# Reading the interface between a minibinder and a RelA/SpoT domain

The target, a RelA/SpoT domain-containing protein from Gammaproteobacteria: MTDICGIRILHLYQKQFSEIHQRLMELVDEGELALYEEPKAYTWDPEFAAYFKSLNLEAELKESFYTSVHYVFKARADSDITCELQVRTLFEEVWGEIDHTFNYPVQSDSIVIQEQLKVLARLVGAGARLSDSIFRLKEHQV

The starting design, an 88-residue minibinder: RRRRRRFRIIIIFLNPNLDDPEDREAFKEAIRLVARGVRAIMELNDDDEVREYAREFERSLRRLRRRLARSGGGGFFILFEFDFDDDD

Co-folded model of the target and the binder:
């Protein structure tokens, strides 16, 4: 596997994710992209895990991870050149940039930093859930 | 000498009105353009070809963004980052 680029699609709330996922899988079915592996969702939040499973995505609970869905594509079925696409909320993007600062290319040895990143992931997740709730209220406008 | 190619596309869907047919079609087209761009870049071996294609791809996405803004629905914006280690 040779990963030559990274792509991120950022969205606000869960309904937007389901539309993004559906469109990506349509493009796979149409032959515009090929999957290198089955898509994987990572989240610390059991509610998000259940949501992703309802979309037939493999989902894994991770205490120290934010919420993100990973797709690994290859150009053709017979190619070993890949590109990773990550789909996440704007809130998770903030977490990812902070995490990257301390844990790439080498993970920080600081227990305090790792515990603080875990707390930040929960705050970011709460923000994402609240944003989703606000958009649902807008749709009902009563 | 081995060169690292870094090409990052960030597409942010802020609030497209997915009930509006124009916004929905623009949303679906944006994802298709990303998929085609990914496929094309994965097959290119020449850094100058990658740079030229990336500029054309950015222009296509910017035209799509302008179309969405005209419809009066929700929108998206796109952040591009090019980082080719051999640009020096």
């Amino acid at each position: 596997m040779t990963d030559i680029c990274g792509i991120r699609i950022l969205h606000l709330y869960q309904k937007q994710f389901s539309e993004i996922h559906q469109r990506l899988m349509e493009l796979v079915d149409e032959g515009e992209l090929a999957l290198y592996e089955e898509p994987k969702a990572y989240t610390w939040d059991p509610e998000f895990a259940a949501y992703f499973k309802s979309l037939n995505l493999e989902a894994e609970l991770k205490e120290s991870f934010y919420t993100s869905v990973h797709y690994v594509f290859k150009a053709r079925a017979d190619s070993d050149i890949t590109c990773e696409l990550q789909v996440r909320t704007l809130f998770e993007e903030v977490w990812g940039e902070i995490d990257h600062t301390f844990n790439y290319p080498v993970q920080s040895d600081s227990i305090v930093i790792q515990e603080q990143l875990k707390v930040l992931a929960r705050l970011v997740g709460a923000g994402a859930r609240l944003s989703d709730s606000i958009f649902r209220l807008k749709e009902h406008q009563v | 000498r081995r060169r690292r190619r870094r090409f990052r596309i960030i597409i942010i869907f802020l609030n497209p009105n997915l009930d509006d047919p124009e916004d929905r079609e623009a949303f679906k087209e944006a994802i298709r353009l990303v998929a085609r761009g990914v496929r094309a870049i994965m097959e290119l071996n020449d850094d100058d070809e990658v740079r030229e294609y990336a500029r054309e791809f950015e222009r296509s996405l910017r035209r799509l963004r302008r179309r969405l803004a005209r419809s009066g629905g929700g929108g998206f914006f796109i952040l591009f980052e090019f980082d080719f280690d051999d640009d020096d």

The binder's first strand pairs with the target strand running from Cys5 to His11. Its first helix crosses the target helix bearing Glu19, Ile20 and Arg23, then extends toward target Ala75, Arg76 and Cys83. However plausible they look, all structures and binding effects here are computed, not measured. Every mutation is made in the binder, on the running best.

## Trial 1

What does Ile12→Lys + Leu14→Met + Phe27→Glu do? Ile12 rests on target Leu10 and Leu90, Leu14 on target Leu12, and Phe27 on target Glu19 and Ile20.

It is predicted to impair binding, and no reliable pose emerges. Charges at greasy contacts are plausible culprits, especially glutamate near target Glu19.

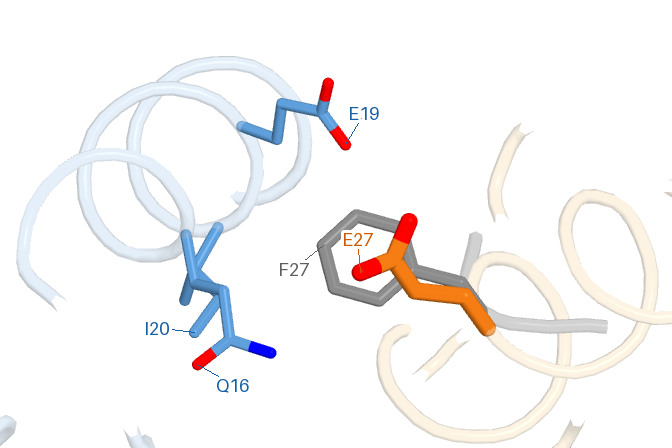
Phe27→Glu beside target Gln16, Glu19 and Ile20, with the old side chain gray, the new one orange and the target blue. Dashes in these pictures mark polar contacts in a single prediction; the description keeps to bonds found in a majority of the models.

## Trial 2

How does Arg5→Glu + Asn15→Leu + Ala35→Leu fare? Arg5 grazes target Ile4, Asn15 meets target Phe135, and Ala35 lies against target Leu33.

Predicted binding hardly changes. Leu35 also reaches target Phe73, but binder Ile31 loses target Ile20, so gains and losses may cancel.

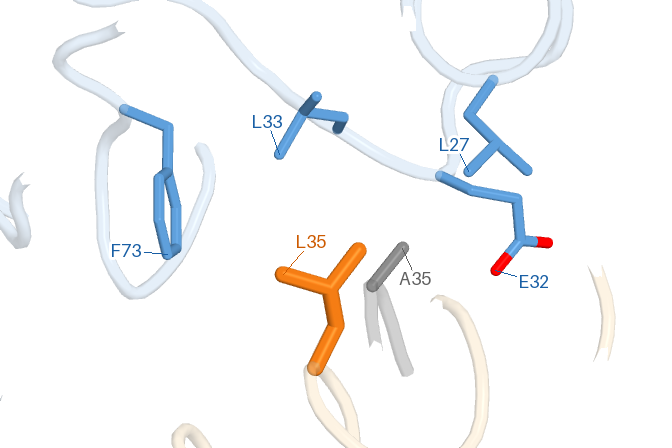
Ala35→Leu near target Leu27, Leu33 and Phe73.

## Trial 3

What about Arg32→Asn + Ala35→Gly? Arg32 touches target Leu27 and forms salt bridges with target Glu30 and Glu32, close to the target's positive Arg23. Ala35 meets target Leu33.

The modelled interface holds level. Gly35 makes little contact, while Asn32 hydrogen-bonds to target Arg23, perhaps offsetting the lost bridges.

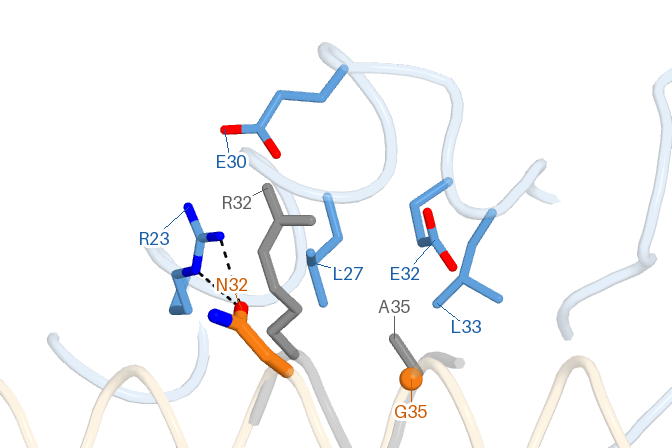
Arg32→Asn + Ala35→Gly among target Arg23, Glu30, Glu32 and Leu33.

## Trial 4

Where does Pro16→Thr + Glu43→Arg lead? Pro16 brushes target Gln16, while Glu43 touches target Ala75 and pairs with target Arg76.

Predicted binding is about the same. Thr16 gains a backbone hydrogen bond to target Tyr13, and Arg43 faces a like charge. The original salt bridge seems dispensable.

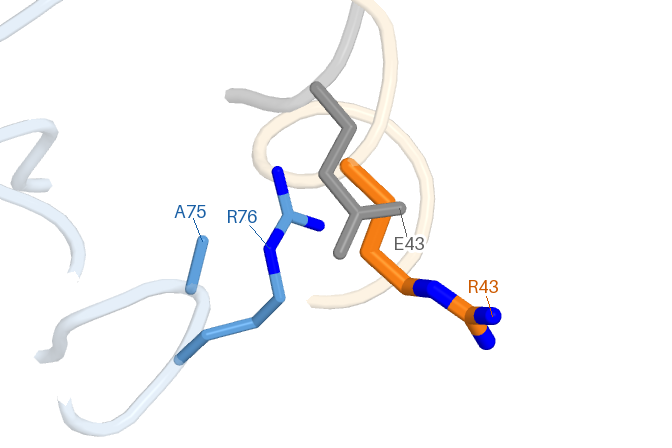
Glu43→Arg beside target Ala75 and Arg76.

## Trial 5

What follows from Phe27→Met + Ile31→Ala? Both original residues touch target Ile20, and Ile31 also covers target Arg23 and Leu24.

This is a poorer predicted binder, with no dependable pose. Swapping a ring for a flexible chain while shortening its neighbor probably underfills the space between the helices.

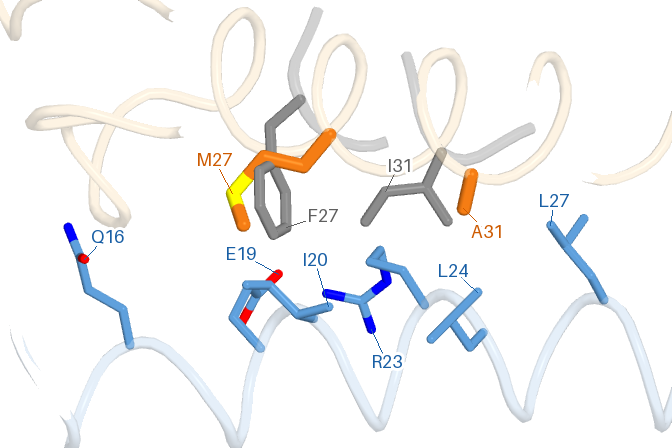
Phe27→Met + Ile31→Ala facing target Glu19, Ile20, Arg23 and Leu24.

## Trial 6

Does Arg39→Lys matter? Arg39 hydrogen-bonds to the backbone of target Gly31.

Predicted binding is essentially unchanged. Lysine keeps the charge but only skims the target, suggesting that the bond contributes little.

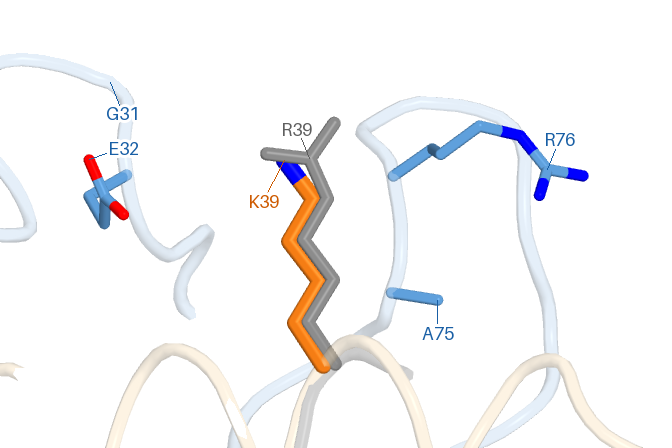
Arg39→Lys near target Gly31 and Glu32.

## Trial 7

What comes of Met42→Gly? Met42 nestles against target Ile4, Lys74, Ala75 and Ile81 through Cys83.

The modelled interface improves, and this becomes the running best. Gly42 only grazes the target, but binder Phe13 gains packing on target His11 and a backbone bond with target Leu12. Removing bulk may let the strand settle differently, though the contacts do not establish why.

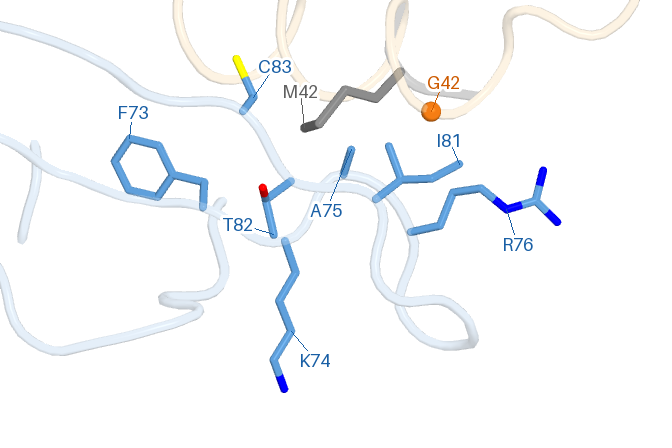
Met42→Gly beside target Lys74, Ala75, Ile81 and Cys83.

## Trial 8

And Phe13→Leu? Phe13 lies against target Ile9, His11 and Ile20, with backbone bonds to target Leu10 and Leu12.

It is an equally good predicted binder. Leucine retains target His11, Ile20 and the Leu10 bond, so a ring appears unnecessary.

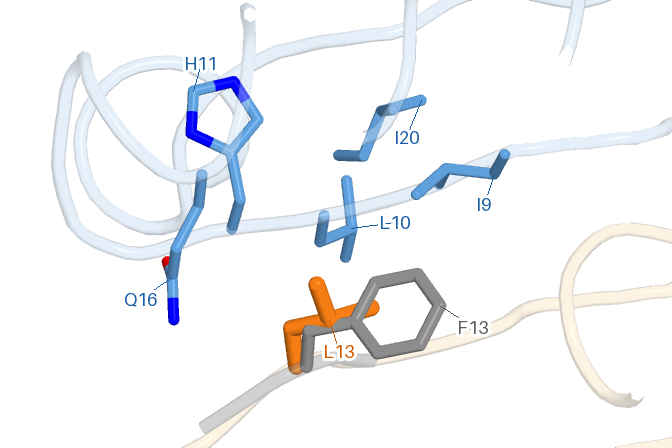
Phe13→Leu among target Ile9, Leu10, His11 and Ile20.

## Trial 9

What happens with Arg8→Leu + Asp19→Arg + Ile41→Tyr? Arg8 brushes target Gly6, Asp19 has no lasting partner, and Ile41 touches target Cys5.

The design is predicted to bind more tightly and becomes the running best. Leu8 settles on target Gly6, Tyr41 spans target Cys5, Ile81 and Cys83, and Arg19 remains unpartnered. Extra packing may help, but no single mutation can claim the gain.

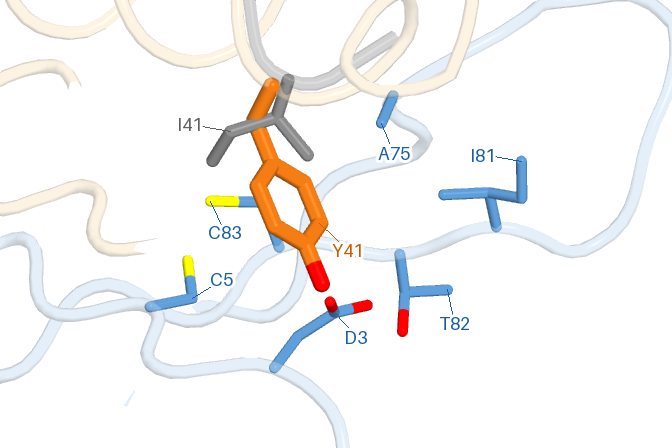
Ile41→Tyr near target Cys5, Ile81 and Cys83.

## Trial 10

How does the interface respond to Ile11→Thr + Arg32→Asp? Ile11 touches target Ile9 and makes backbone bonds with target Arg8 and Leu10. Arg32 pairs with target Glu30 and Glu32.

The modelled interface deteriorates sharply and the pose shifts. Thr11 loses the strand bonds, and Asp32 finds no stable contact. Since asparagine was tolerated at 32, the likelier causes are repulsion from the target's glutamates, the more polar strand residue, or both.

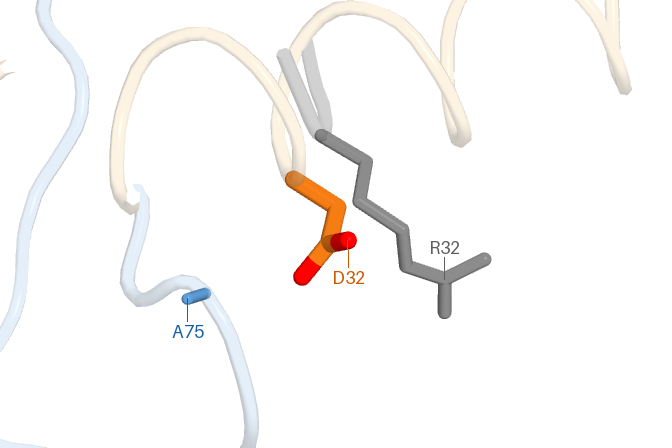
Arg32→Asp with target Ala75, the old binder overlaid on the new pose.

## Trial 11

What results from Ile11→Leu + Phe27→Leu + Gly42→Met? Ile11 pairs with the target strand, Phe27 covers target Glu19 and Ile20, and Gly42 grazes target Ala75, Arg76 and Ile81.

Predicted binding stays level. Leu11 preserves the pairing, Leu27 moves to target Arg23, and Met42 regains broad packing. Glycine's earlier advantage may depend on context, or be masked by the other mutations.

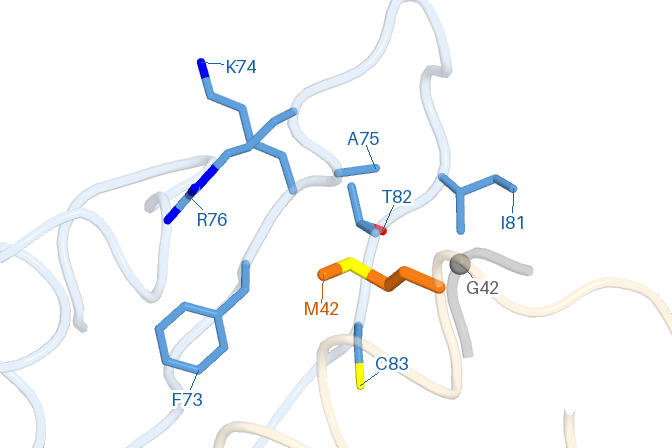
Gly42→Met beside target Phe73, Ala75, Ile81 and Cys83.

## Trial 12

What should we expect of Phe7→Leu? Phe7 touches target Cys5 and Ile7, with backbone bonds to target Ile4 and Gly6.

The modelled interface is no better or worse. Leucine loses target Ile7 but keeps the bonds, which probably matter more than the ring.

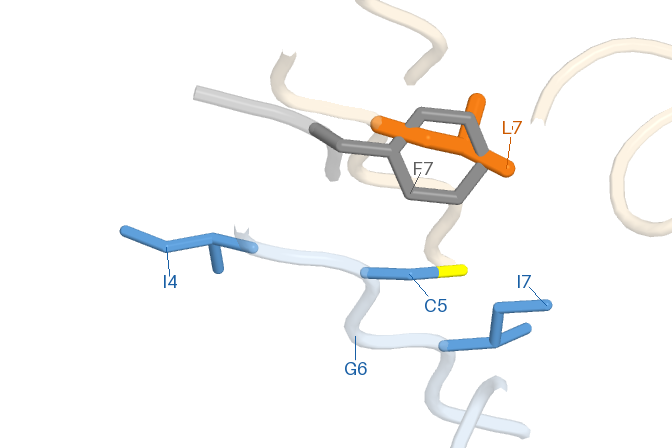
Phe7→Leu along target Ile4, Cys5, Gly6 and Ile7.

## Trial 13

What is the effect of Phe13→Trp? Phe13 sits on target Ile9 and Ile20 and bonds to the target strand.

Predicted binding is similar, although the pose shifts. Trp13 lies on target Leu10 and Leu90 instead, apparently exchanging one hydrophobic patch for another.

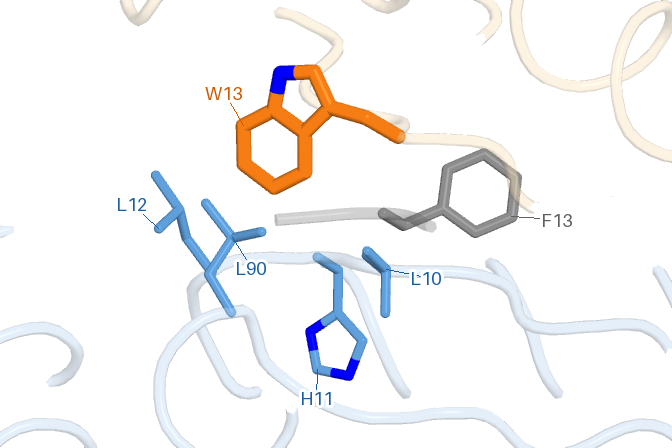
Phe13→Trp near target Leu10, His11, Leu12 and Leu90, the old binder overlaid on the new pose.

## Trial 14

How about Arg6→Lys + Phe27→Val + Lys28→Gln? Arg6 brushes target Ile4, Phe27 covers target Glu19 and Ile20, and Lys28 touches target Arg23, with a backbone hydrogen bond.

The design is predicted to bind more weakly. Lys6 rests on target Ile4, Gln28 loses the bond, and Val27 scarcely reaches the target. Valine may be too short where leucine sufficed, though the mutations are not tested separately.

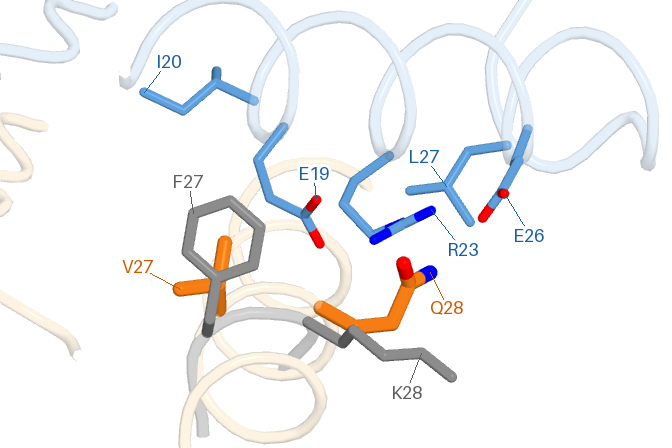
Phe27→Val + Lys28→Gln facing target Glu19, Ile20 and Arg23.

## Trial 15

What does Leu14→Asn bring? Leu14, on the binder's strand, makes a backbone hydrogen bond to target Gln16.

It is predicted to impair binding severely. Asn14 merely brushes target Leu12, and binder Lys28 and Ile31 lose contacts with the target helix. Asparagine is polar and suits strands poorly, so it may unsettle this part of the binder.

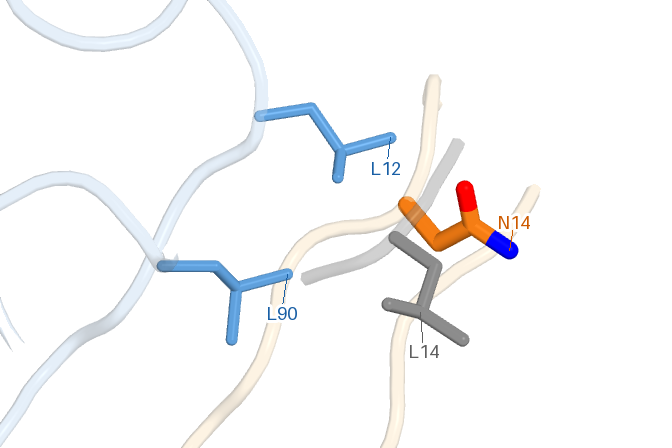
Leu14→Asn near target Leu12 and Leu90.

## Trial 16

What do we get from Ile9→Asn + Tyr41→Phe? Ile9 touches target Ile7 and makes backbone bonds with target Gly6 and Arg8. Tyr41 covers target Cys5, Ile81 and Cys83.

This is a better predicted binder and becomes the running best. Both new residues make only faint contact, but the pose shifts: binder Ile10 and Ile12 now supply strand bonds, and binder Arg6 engages target Asp3. The new strand register may explain the gain, with neither mutation isolated.

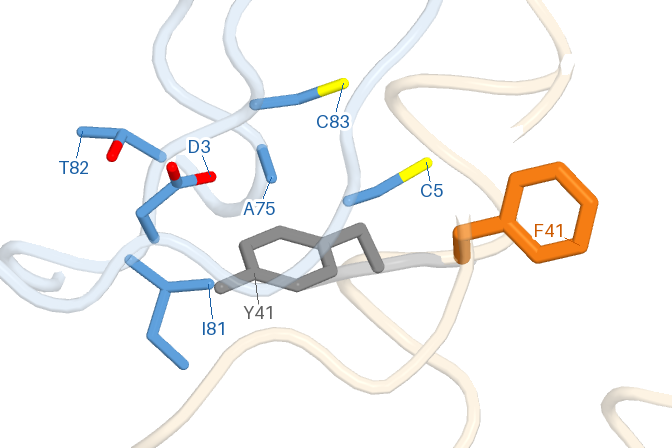
Tyr41→Phe near target Cys5, Ile81 and Cys83.

## Trial 17

How does Ile12→Leu + Leu18→Met + Ile31→Leu turn out? Ile12 makes backbone bonds with target Arg8 and Leu10. Leu18 touches target Lys15, Gln16 and Glu19, and Ile31 covers target Ile20, Arg23 and Leu24.

The modelled interface deteriorates. Leu12 keeps its bonds, but Met18 retains only target Glu19 and Leu31 only target Arg23. Poorer coverage of the target helix is the likely cost.

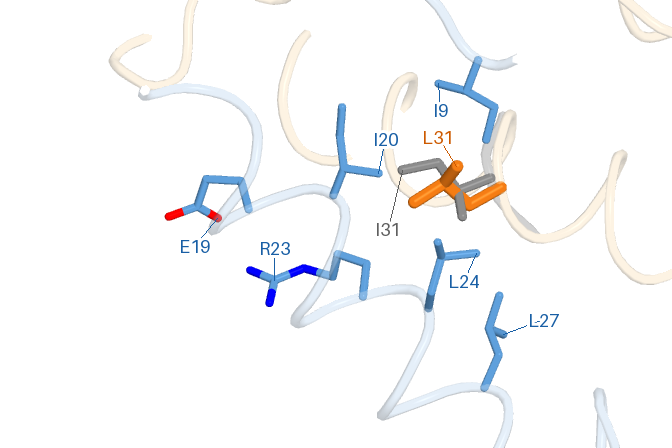
Ile31→Leu facing target Ile20, Arg23 and Leu24.

## What this target wants

The overall best comes from trial 16 and carries Arg8→Leu + Ile9→Asn + Asp19→Arg + Ile41→Phe + Met42→Gly. It is a far better predicted binder than the start, with a confidently modelled interface.

Its sequence: RRRRRRFLNIIIFLNPNLRDPEDREAFKEAIRLVARGVRAFGELNDDDEVREYAREFERSLRRLRRRLARSGGGGFFILFEFDFDDDD

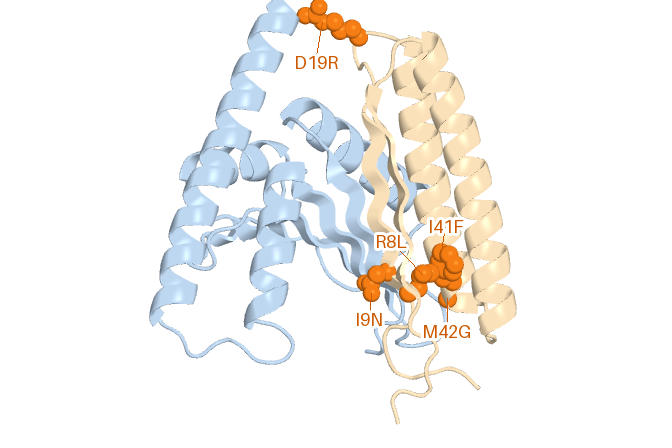
The final complex, with the target pale blue, the binder pale orange and side chains that differ from the start as orange spheres.

The predictions favor a binder strand that pairs with target Gly6, Arg8 and Leu10, here through binder Leu8, Ile10 and Ile12. They favor hydrophobic residues at binder positions 11 through 14, with latitude in size at 13. Leu14→Asn is the clearest substitution to avoid, although asparagine fits at 9 in the shifted pose.

Against the target helix, the predictions favor binder Leu18, phenylalanine or perhaps leucine at 27, and isoleucine at 31 to cover target Ile20 and Leu24. Short or acidic residues at 27 and either replacement at 31 appear only in poorer predicted binders, always alongside other mutations.

Farther along the binder helix, an aromatic residue at 41 and glycine at 42 accompany the predicted gains. Individual salt bridges seem negotiable, but an acid at binder position 32, near the target's glutamates, is best avoided.